# Reshaping a minibinder against a DUF4352 domain-containing protein

The binder covers a patch of helix, strand and loop on its target, a DUF4352 domain-containing protein. Leucine, methionine and aromatic side chains make much of this surface oily, with aspartates, an arginine and exposed backbone among them.

Target sequence: MRGGDFEFTVNSVKCGLSKVGDEFLNVRAQGSYCQIIVTAKNVTRSAHLFNAGSTLTAQDGAGREYSPDGRAGMYGNEDAQGFLDQINPGNSVRAKVHFDVPKGTKLKSITFDAGLFTLAEDAVVTL

Starting binder, 94 residues: SLKREKLEKRFRKIMASKAQNVINYLEDNKELIGDPDIDDIIDAHKEIKAGIENGEPAENLIEKLKEYDKKYPGYYFDQFLEMVEILHEDLAAQ

Structure prediction before any mutation:
Amino acid sequence: MRGGDFEFTVNSVKCGLSKVGDEFLNVRAQGSYCQIIVTAKNVTRSAHLFNAGSTLTAQDGAGREYSPDGRAGMYGNEDAQGFLDQINPGNSVRAKVHFDVPKGTKLKSITFDAGLFTLAEDAVVTL
Amino acid sequence: SLKREKLEKRFRKIMASKAQNVINYLEDNKELIGDPDIDDIIDAHKEIKAGIENGEPAENLIEKLKEYDKKYPGYYFDQFLEMVEILHEDLAAQ
Repeated sequence: MRGGDFEFTVNSVKCGLSKVGDEFLNVRAQGSYCQIIVTAKNVTRSAHLFNAGSTLTAQDGAGREYSPDGRAGMYGNEDAQGFLDQINPGNSVRAKVHFDVPKGTKLKSITFDAGLFTLAEDAVVTL
Repeated sequence: SLKREKLEKRFRKIMASKAQNVINYLEDNKELIGDPDIDDIIDAHKEIKAGIENGEPAENLIEKLKEYDKKYPGYYFDQFLEMVEILHEDLAAQ
């Protein structure tokens, strides 16, 4: 699904995680984490910066909208992959994105923001 | 503590790498971006990167990032601010 400069793929969705990170650097959800693994491919002719934390939002079946948990993104990705990574033309970056949701919540969709400098619509992926 | 030192070292290494990514992106694309302040914006990111590498206290980095975000909105200073605030909070918890 294309959203502006990137083509996005949702690789997996896993909910019910109480904690992310490693033994030394970890964070606990207030509710539970839904973890989305996403691939961003640069489909343009020039390099672009990708930040999953500012690009993705998630929606549940009750119309609630969630933003990514920044701390979980930093601790849950090796070297904070998905945060301010430059992606050259034709290349991709994979990131784990975490949403802190009430226990038992199921996500219905992910919205990928197309950015400020485009008239392109945001990309929505139904889960 | 050892946990505090390990956390700070790991975060500062990551932050410096991401700052360099932003610097490279802005330098590579400055003519396309076309902002007359672009060289000053790049220099601001270089200052932040140097402070990260030289162990500048998180409080000082936060103040600089807030000022640069106010002066140059949309040039990624707010995203670094979020990261440094997380470091500052987590170090205080150690």

The binder's first helix runs from target Phe24 and Leu25, past the loop around Asp79, to Leu49 and Leu84. Its fourth helix lies against target Arg71 and Met74. All structures and outcomes here are computed, and none has been measured in an experiment. Each mutant is made from, and compared with, the best design so far, called the working design.

## Lysine 6 to arginine

Imagine changing only the binder's lysine 6 to arginine. How does affinity compare?

Prediction: It is roughly unchanged. Both side chains are long and positive, and both only graze target Phe24. The starting binder remains the working design.

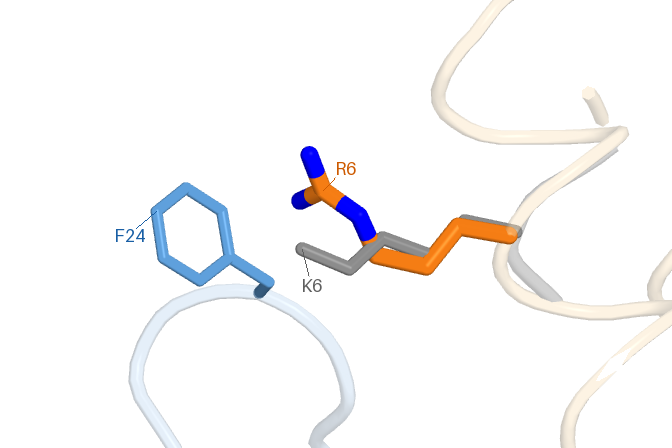
Lysine 6 to arginine near target Phe24, with the old side chain in gray, the new one in orange and the target in blue. Each close-up shows one of several predicted models, with close polar atoms joined by dashes; a bond that most other predictions lack is treated as absent in the text.

## Leucine 7 to phenylalanine

If I change leucine 7 to phenylalanine, does binding go down?

Prediction: No, it holds steady. The ring keeps leucine's contact with target Leu25 and also reaches Tyr75, while binder Gln79 loses touch with target Phe83. With no net gain, leucine stays.

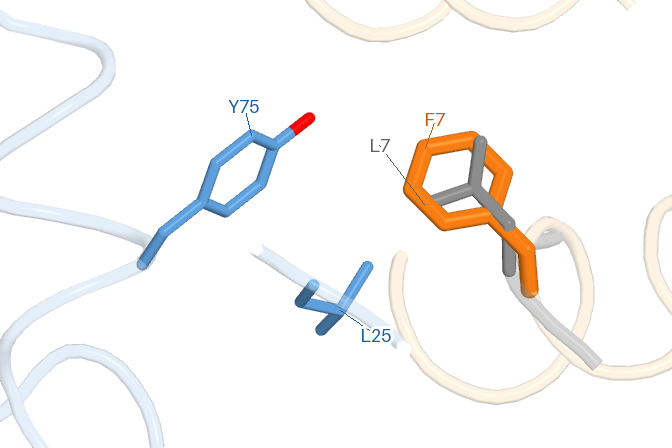
Leucine 7 to phenylalanine, with target Leu25 and Tyr75.

## Isoleucine 14 to lysine

Before I order isoleucine 14 to lysine, does it hurt binding?

Prediction: No, it is essentially neutral. Isoleucine rests against target Asp79, whereas lysine hydrogen-bonds to the backbone of Glu78. One contact may offset the other, and the mutation is not kept.

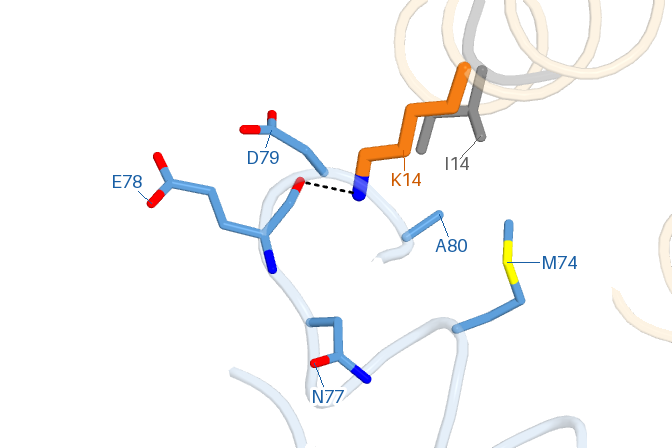
Isoleucine 14 to lysine, with target Met74 and Asn77 through Ala80.

## Lysine 6 to valine

Should I expect lysine 6 to valine to boost binding?

Prediction: Yes, a boost is likely. Lysine only brushes target Phe24 and valine has no stable contact, so the local contacts do not explain the gain. Elsewhere, binder Leu87 now meets target Met74, and binder Gln94 hydrogen-bonds to the backbone of target Phe24. Removing a long, charged side chain may let the helices settle differently. This mutant becomes the working design.

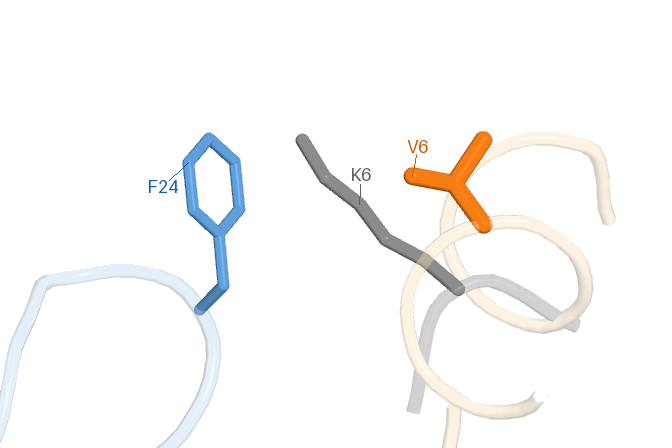
Lysine 6 to valine, with target Phe24.

## Aspartate 28 to asparagine

Picture the working design with aspartate 28 changed to asparagine. How does its affinity compare?

Prediction: It is comparable. Aspartate lies at the fringe, just reaching target Gln86, and asparagine makes no lasting contact. The charge seems to matter little, and aspartate stays.

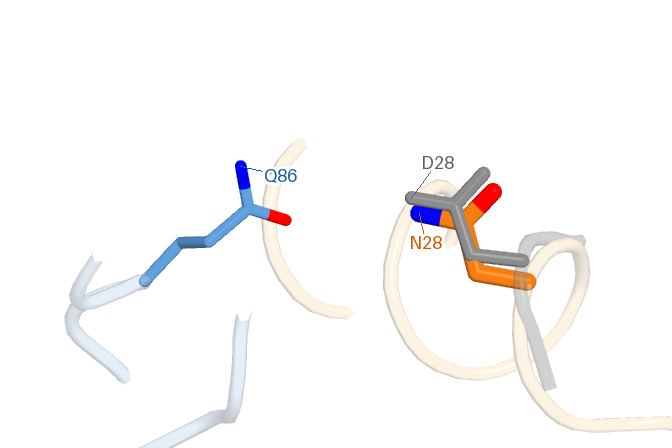
Aspartate 28 to asparagine, with target Gln86.

## Phenylalanine 11 to isoleucine and lysine 18 to tyrosine

If I introduce phenylalanine 11 to isoleucine and lysine 18 to tyrosine, does binding go down?

Prediction: Yes, it drops sharply. Binder Lys18 hydrogen-bonds to the backbone of target Asp79, Ala80 and Phe83, forms a salt bridge with Asp85, and lies against Ala80, Phe83 and Leu84. An ammonium group on a flexible stalk suits such a cluster of oxygen atoms. Tyrosine keeps only the packing against Ala80 and Phe83.

Isoleucine at binder position 11 retains target Met74 and Tyr75 but loses Leu25, and the whole binder shifts. Losing the lysine is the likelier cause, though the pair cannot be separated. Neither mutation is kept.

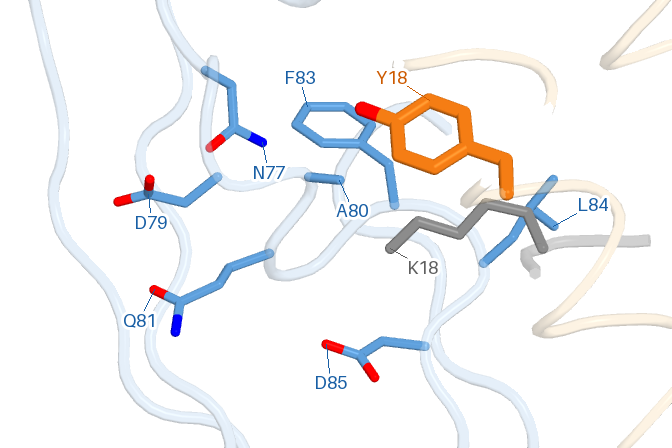
Lysine 18 to tyrosine, with target residues including Asp79, Ala80, Phe83 and Asp85.

## Arginine 10 to tyrosine and glutamate 89 to aspartate

Before arginine 10 to tyrosine and glutamate 89 to aspartate go on the order sheet, do they hurt binding?

Prediction: No, together they are about neutral. Binder Arg10 has no steady partner in the working design, and tyrosine adds a hydrogen bond to the backbone of target Asp79. The shorter aspartate gives up glutamate's salt bridge to target Arg71. The working design is unchanged.

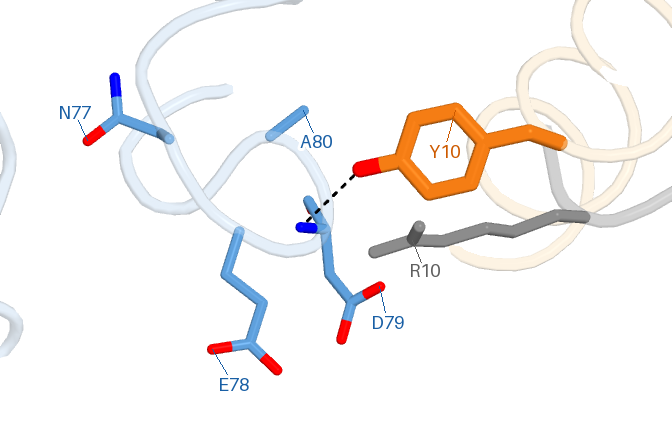
Arginine 10 to tyrosine, with target Asn77 through Ala80.

## Glutamine 79 to glutamate

Should I expect glutamine 79 to glutamate to strengthen binding?

Prediction: No, expect no change. Glutamate loses the hydrogen bond to target Asn51, keeps contact with Phe83 and adds Leu84. That hydrogen bond appears replaceable, but glutamine stays.

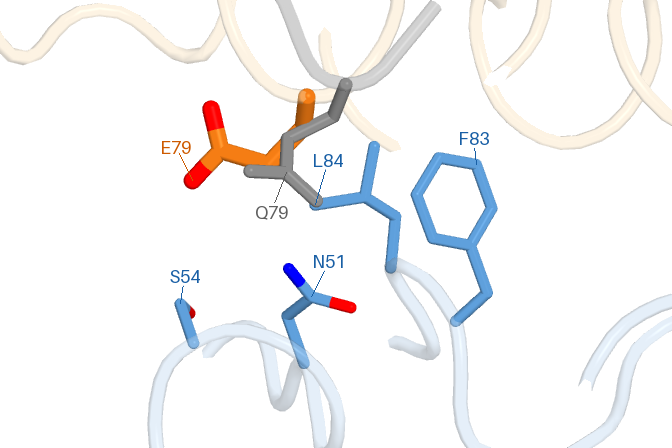
Glutamine 79 to glutamate, with target Asn51, Ser54, Phe83 and Leu84.

## Leucine 7 to valine and lysine 18 to valine

Imagine a version with leucine 7 to valine and lysine 18 to valine. How does its affinity compare?

Prediction: It is far lower. Valine at position 7 still touches target Phe24 and Leu25, as leucine does. At position 18, valine reaches only target Leu84, and its short hydrocarbon side chain can supply neither the backbone hydrogen bonds nor the salt bridge to Asp85. This again points to binder Lys18, although it is never mutated alone. Both mutations are dropped.

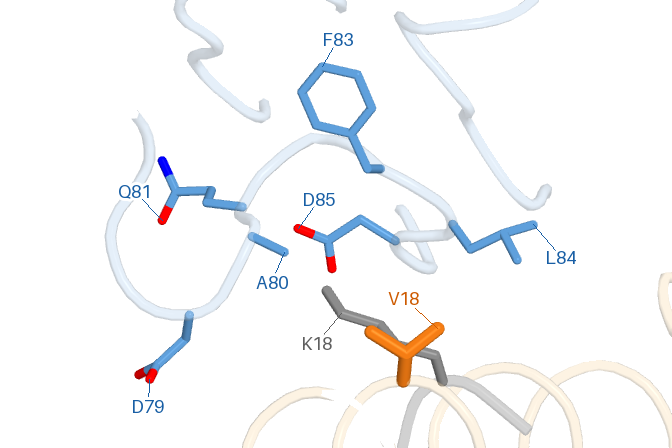
Lysine 18 to valine, with target residues including Asp79, Phe83, Leu84 and Asp85.

## Isoleucine 14 to leucine

So if I change isoleucine 14 to leucine, does binding fall?

Prediction: No, it holds. Leucine keeps the contact with target Asp79 and extends to Ala80, with small gains and losses elsewhere. These similarly sized side chains seem interchangeable here, and isoleucine stays.

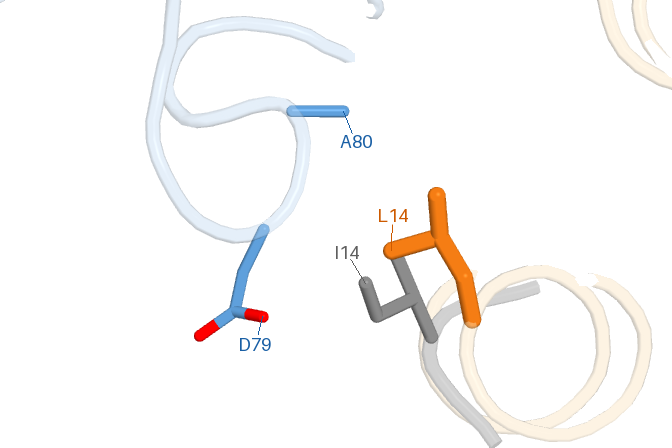
Isoleucine 14 to leucine, with target Asp79 and Ala80.

## Isoleucine 14 to arginine

Before I order isoleucine 14 to arginine, will binding suffer?

Prediction: No, the change is essentially neutral. Arginine trades the contact with target Asp79 for hydrogen bonds to the backbone of Met74, Asn77 and Glu78, plus packing nearby. However, binder Ile86 and Leu87 both let go of target Met74. Those losses, or the cost of pinning down a flexible side chain, may cancel the gain. Arginine is not adopted.

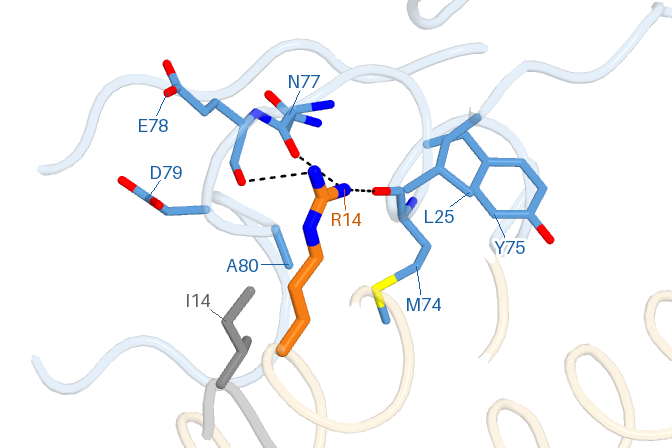
Isoleucine 14 to arginine, with target residues including Met74, Asn77, Glu78 and Ala80.

## Methionine 15 to isoleucine and tyrosine 76 to threonine

Should I expect a boost from methionine 15 to isoleucine together with tyrosine 76 to threonine?

Prediction: Yes, stronger binding is likely. Isoleucine makes a hydrophobic contact with target Met74, where the binder's methionine has no regular partner. Threonine gives up tyrosine's packing against target Leu49 and only skims Leu84. Elsewhere, binder Val6 meets target Phe24, binder Leu7 reaches target Tyr75, and binder Arg10 forms a salt bridge with target Asp22.

The new contact may help, or removing a bulky ring may let the binder seat better. Neither mutation can take the credit alone, and both join the working design.

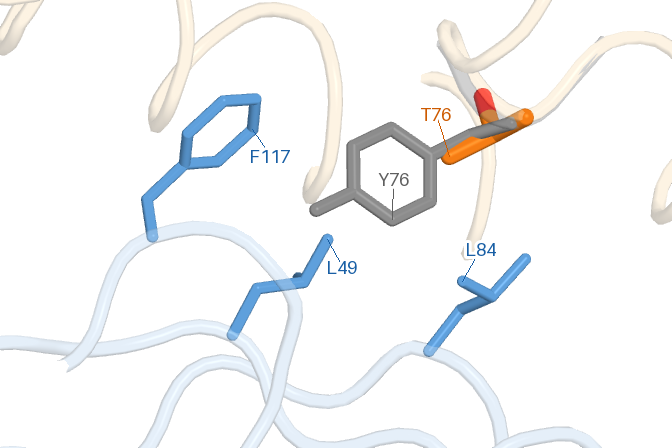
Tyrosine 76 to threonine, with target Leu49, Leu84 and Phe117.

## Valine 6 to leucine and methionine 83 to phenylalanine

Suppose the binder carries valine 6 to leucine and methionine 83 to phenylalanine. How does affinity compare?

Prediction: It is about the same. Leucine touches target Leu25 as well as Phe24, and the new ring keeps target Met74 while adding the target's own Phe83. The extra hydrophobic bulk fits but brings no clear benefit, so neither mutation is kept.

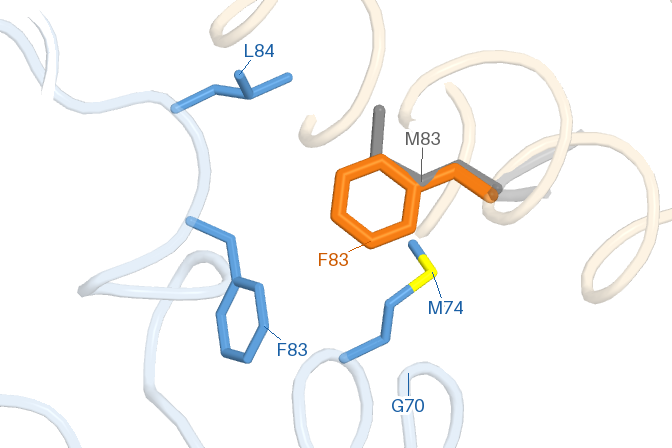
Methionine 83 to phenylalanine, with target Gly70, Met74, Phe83 and Leu84.

## Leucine 7 to alanine

If I change leucine 7 to alanine, does binding go down?

Prediction: No, it holds steady. Leucine's packing against target Leu25 and Tyr75 gives way to a faint touch on Phe24 and Leu25. Binder Leu91 picks up target Leu25, which may compensate. The working design keeps leucine.

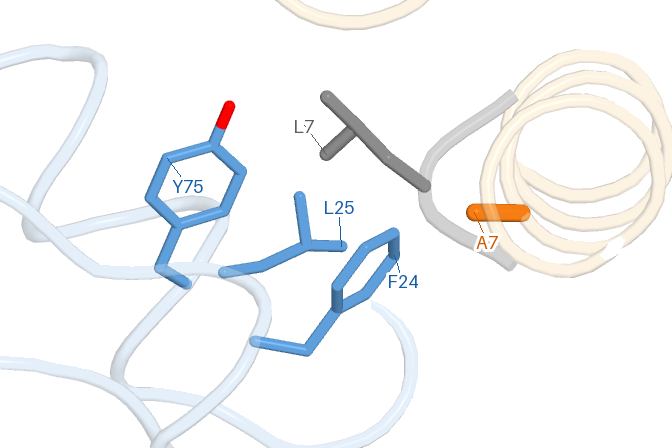
Leucine 7 to alanine, with target Phe24, Leu25 and Tyr75.

## Lysine 13 to arginine

Before I add lysine 13 to arginine to the order, does it harm binding?

Prediction: No, it makes little difference. Arginine forms a salt bridge with target Asp79, while lysine has no stable contact. Salt bridges open to water often add little, which may be the case here. Lysine stays.

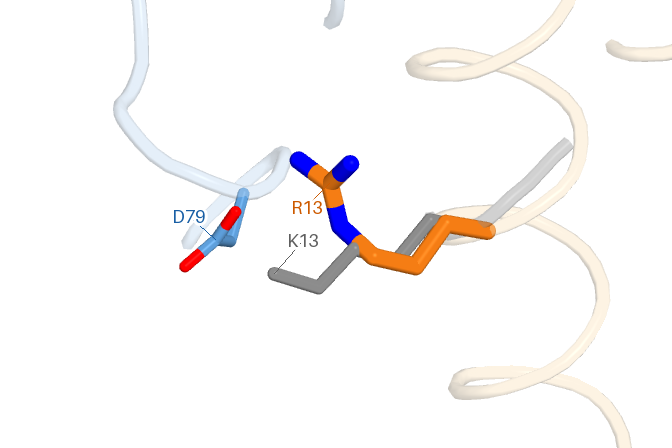
Lysine 13 to arginine, with target Asp79.

## Glutamate 89 to aspartate

Should I expect glutamate 89 to aspartate, on its own, to improve binding?

Prediction: No, expect no change. The shorter acid again loses the salt bridge to target Arg71. Binder Asp90 also pairs with that arginine, perhaps making a second acid dispensable. Glutamate is retained.

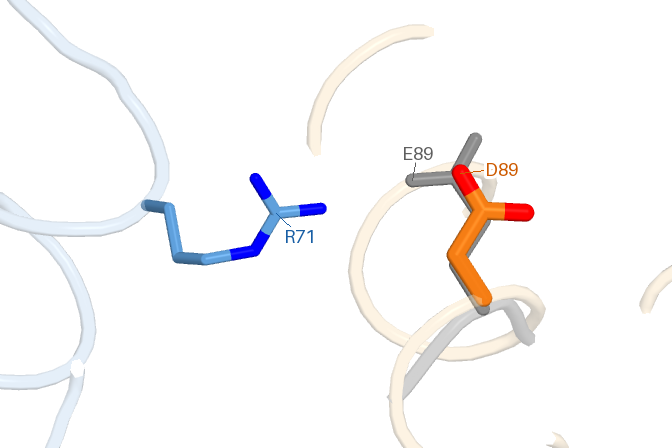
Glutamate 89 to aspartate, with target Arg71.

## Asparagine 24 to aspartate and phenylalanine 80 to methionine

Imagine combining asparagine 24 to aspartate with phenylalanine 80 to methionine. What happens to affinity?

Prediction: It stays comparable. Either residue at binder position 24 scarcely reaches target Gln86. Methionine covers target Leu84 as phenylalanine does, suggesting that this contact needs no aromatic ring. Neither mutation is carried forward.

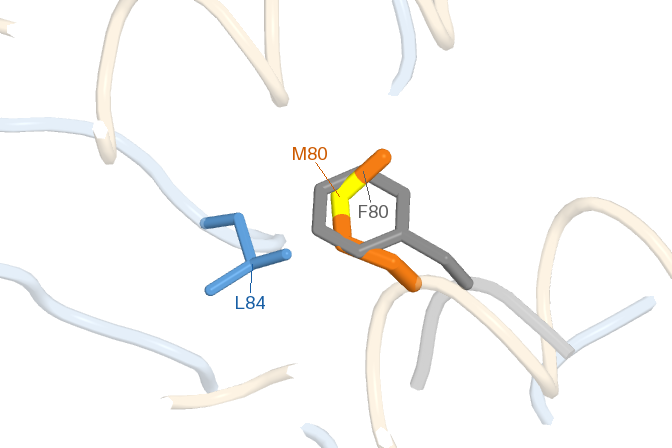
Phenylalanine 80 to methionine, with target Leu84.

## Leucine 2 to lysine and proline 36 to glutamate

If I introduce leucine 2 to lysine and proline 36 to glutamate, does binding weaken?

Prediction: No, it stays level. Binder position 2 only grazes target Phe24 before and after, and position 36 sits in a loop with no persistent target contact. The working design remains as it is.

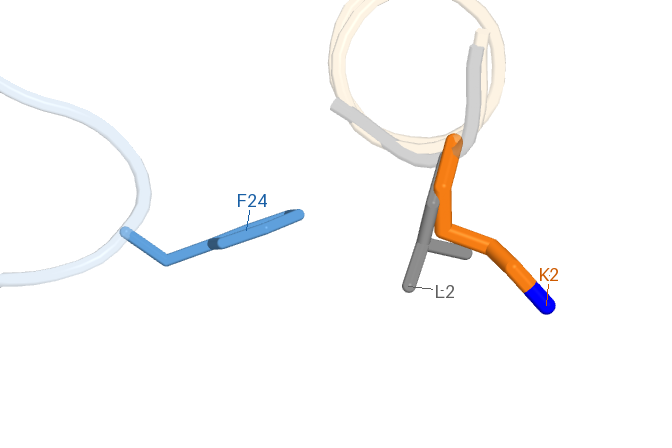
Leucine 2 to lysine, with target Phe24.

## Alanine 58 to valine

Before I order alanine 58 to valine, does it hurt binding?

Prediction: No, it is essentially neutral. This position lies in the binder's third helix, where neither side chain engages the target. Binder Ile86 loses contact with target Met74 at no apparent cost. Alanine stays.

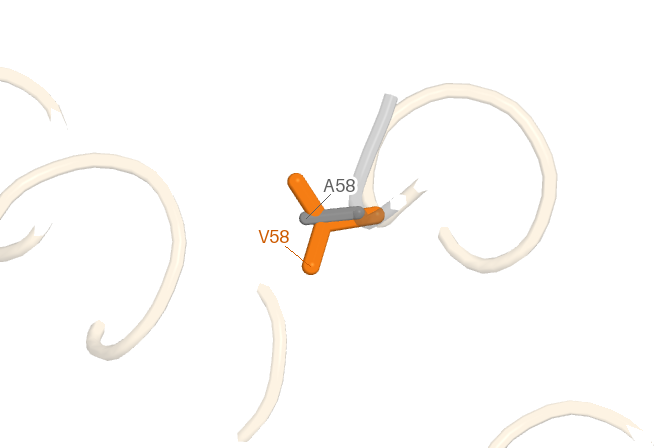
Alanine 58 to valine, with no target residue close enough to draw.

## The best design and what this target wants

The best design carries lysine 6 to valine, methionine 15 to isoleucine and tyrosine 76 to threonine. It is predicted to bind far better than the starting binder, and its interface is modelled with confidence.

Final sequence: SLKREVLEKRFRKIIASKAQNVINYLEDNKELIGDPDIDDIIDAHKEIKAGIENGEPAENLIEKLKEYDKKYPGYTFDQFLEMVEILHEDLAAQ

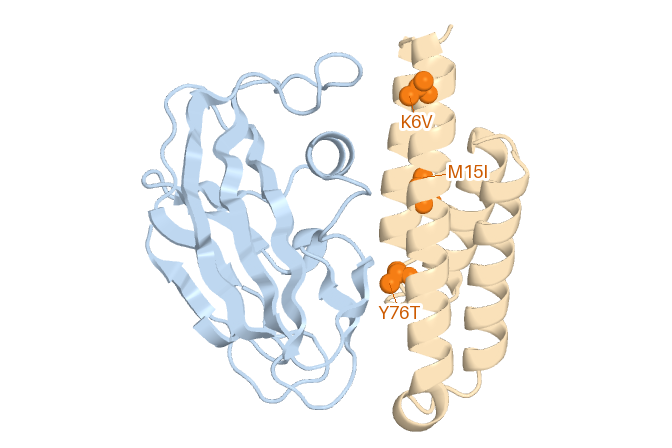
The final complex, with the target in pale blue, the binder in pale orange and the side chains that differ from the start as orange spheres.

Above all, the predictions favor lysine at binder position 18, where it ties the backbone of the target's Asp79 to Phe83 loop together with Asp85. Both mutants with steep predicted losses replace it, each alongside a second mutation, so aromatic or short hydrophobic residues there are best avoided.

Around that lysine, the favored design covers oily target residues with oily side chains. Binder Phe11, Ile15, Met83 and Ile86 surround target Met74, binder Phe80 covers target Leu84, and binder Tyr25 lies on target His48 and Leu49. The predictions prefer an uncharged, hydrophobic residue to lysine or arginine at binder position 6, and they favor Ile15 and the smaller Thr76 as a pair.

Binder Arg10 and Asp90 complement target Asp22 and Arg71, respectively, though Arg10 appears replaceable and Asp90 is untested. Binder positions 7 and 14 accept varied side chains, and 79 and 89 tolerate conservative swaps. Avoid chasing contacts for their own sake: extra bulk at positions 7 and 83, hydrogen bonds at 14 and a salt bridge at 13 all leave predicted binding about where it is.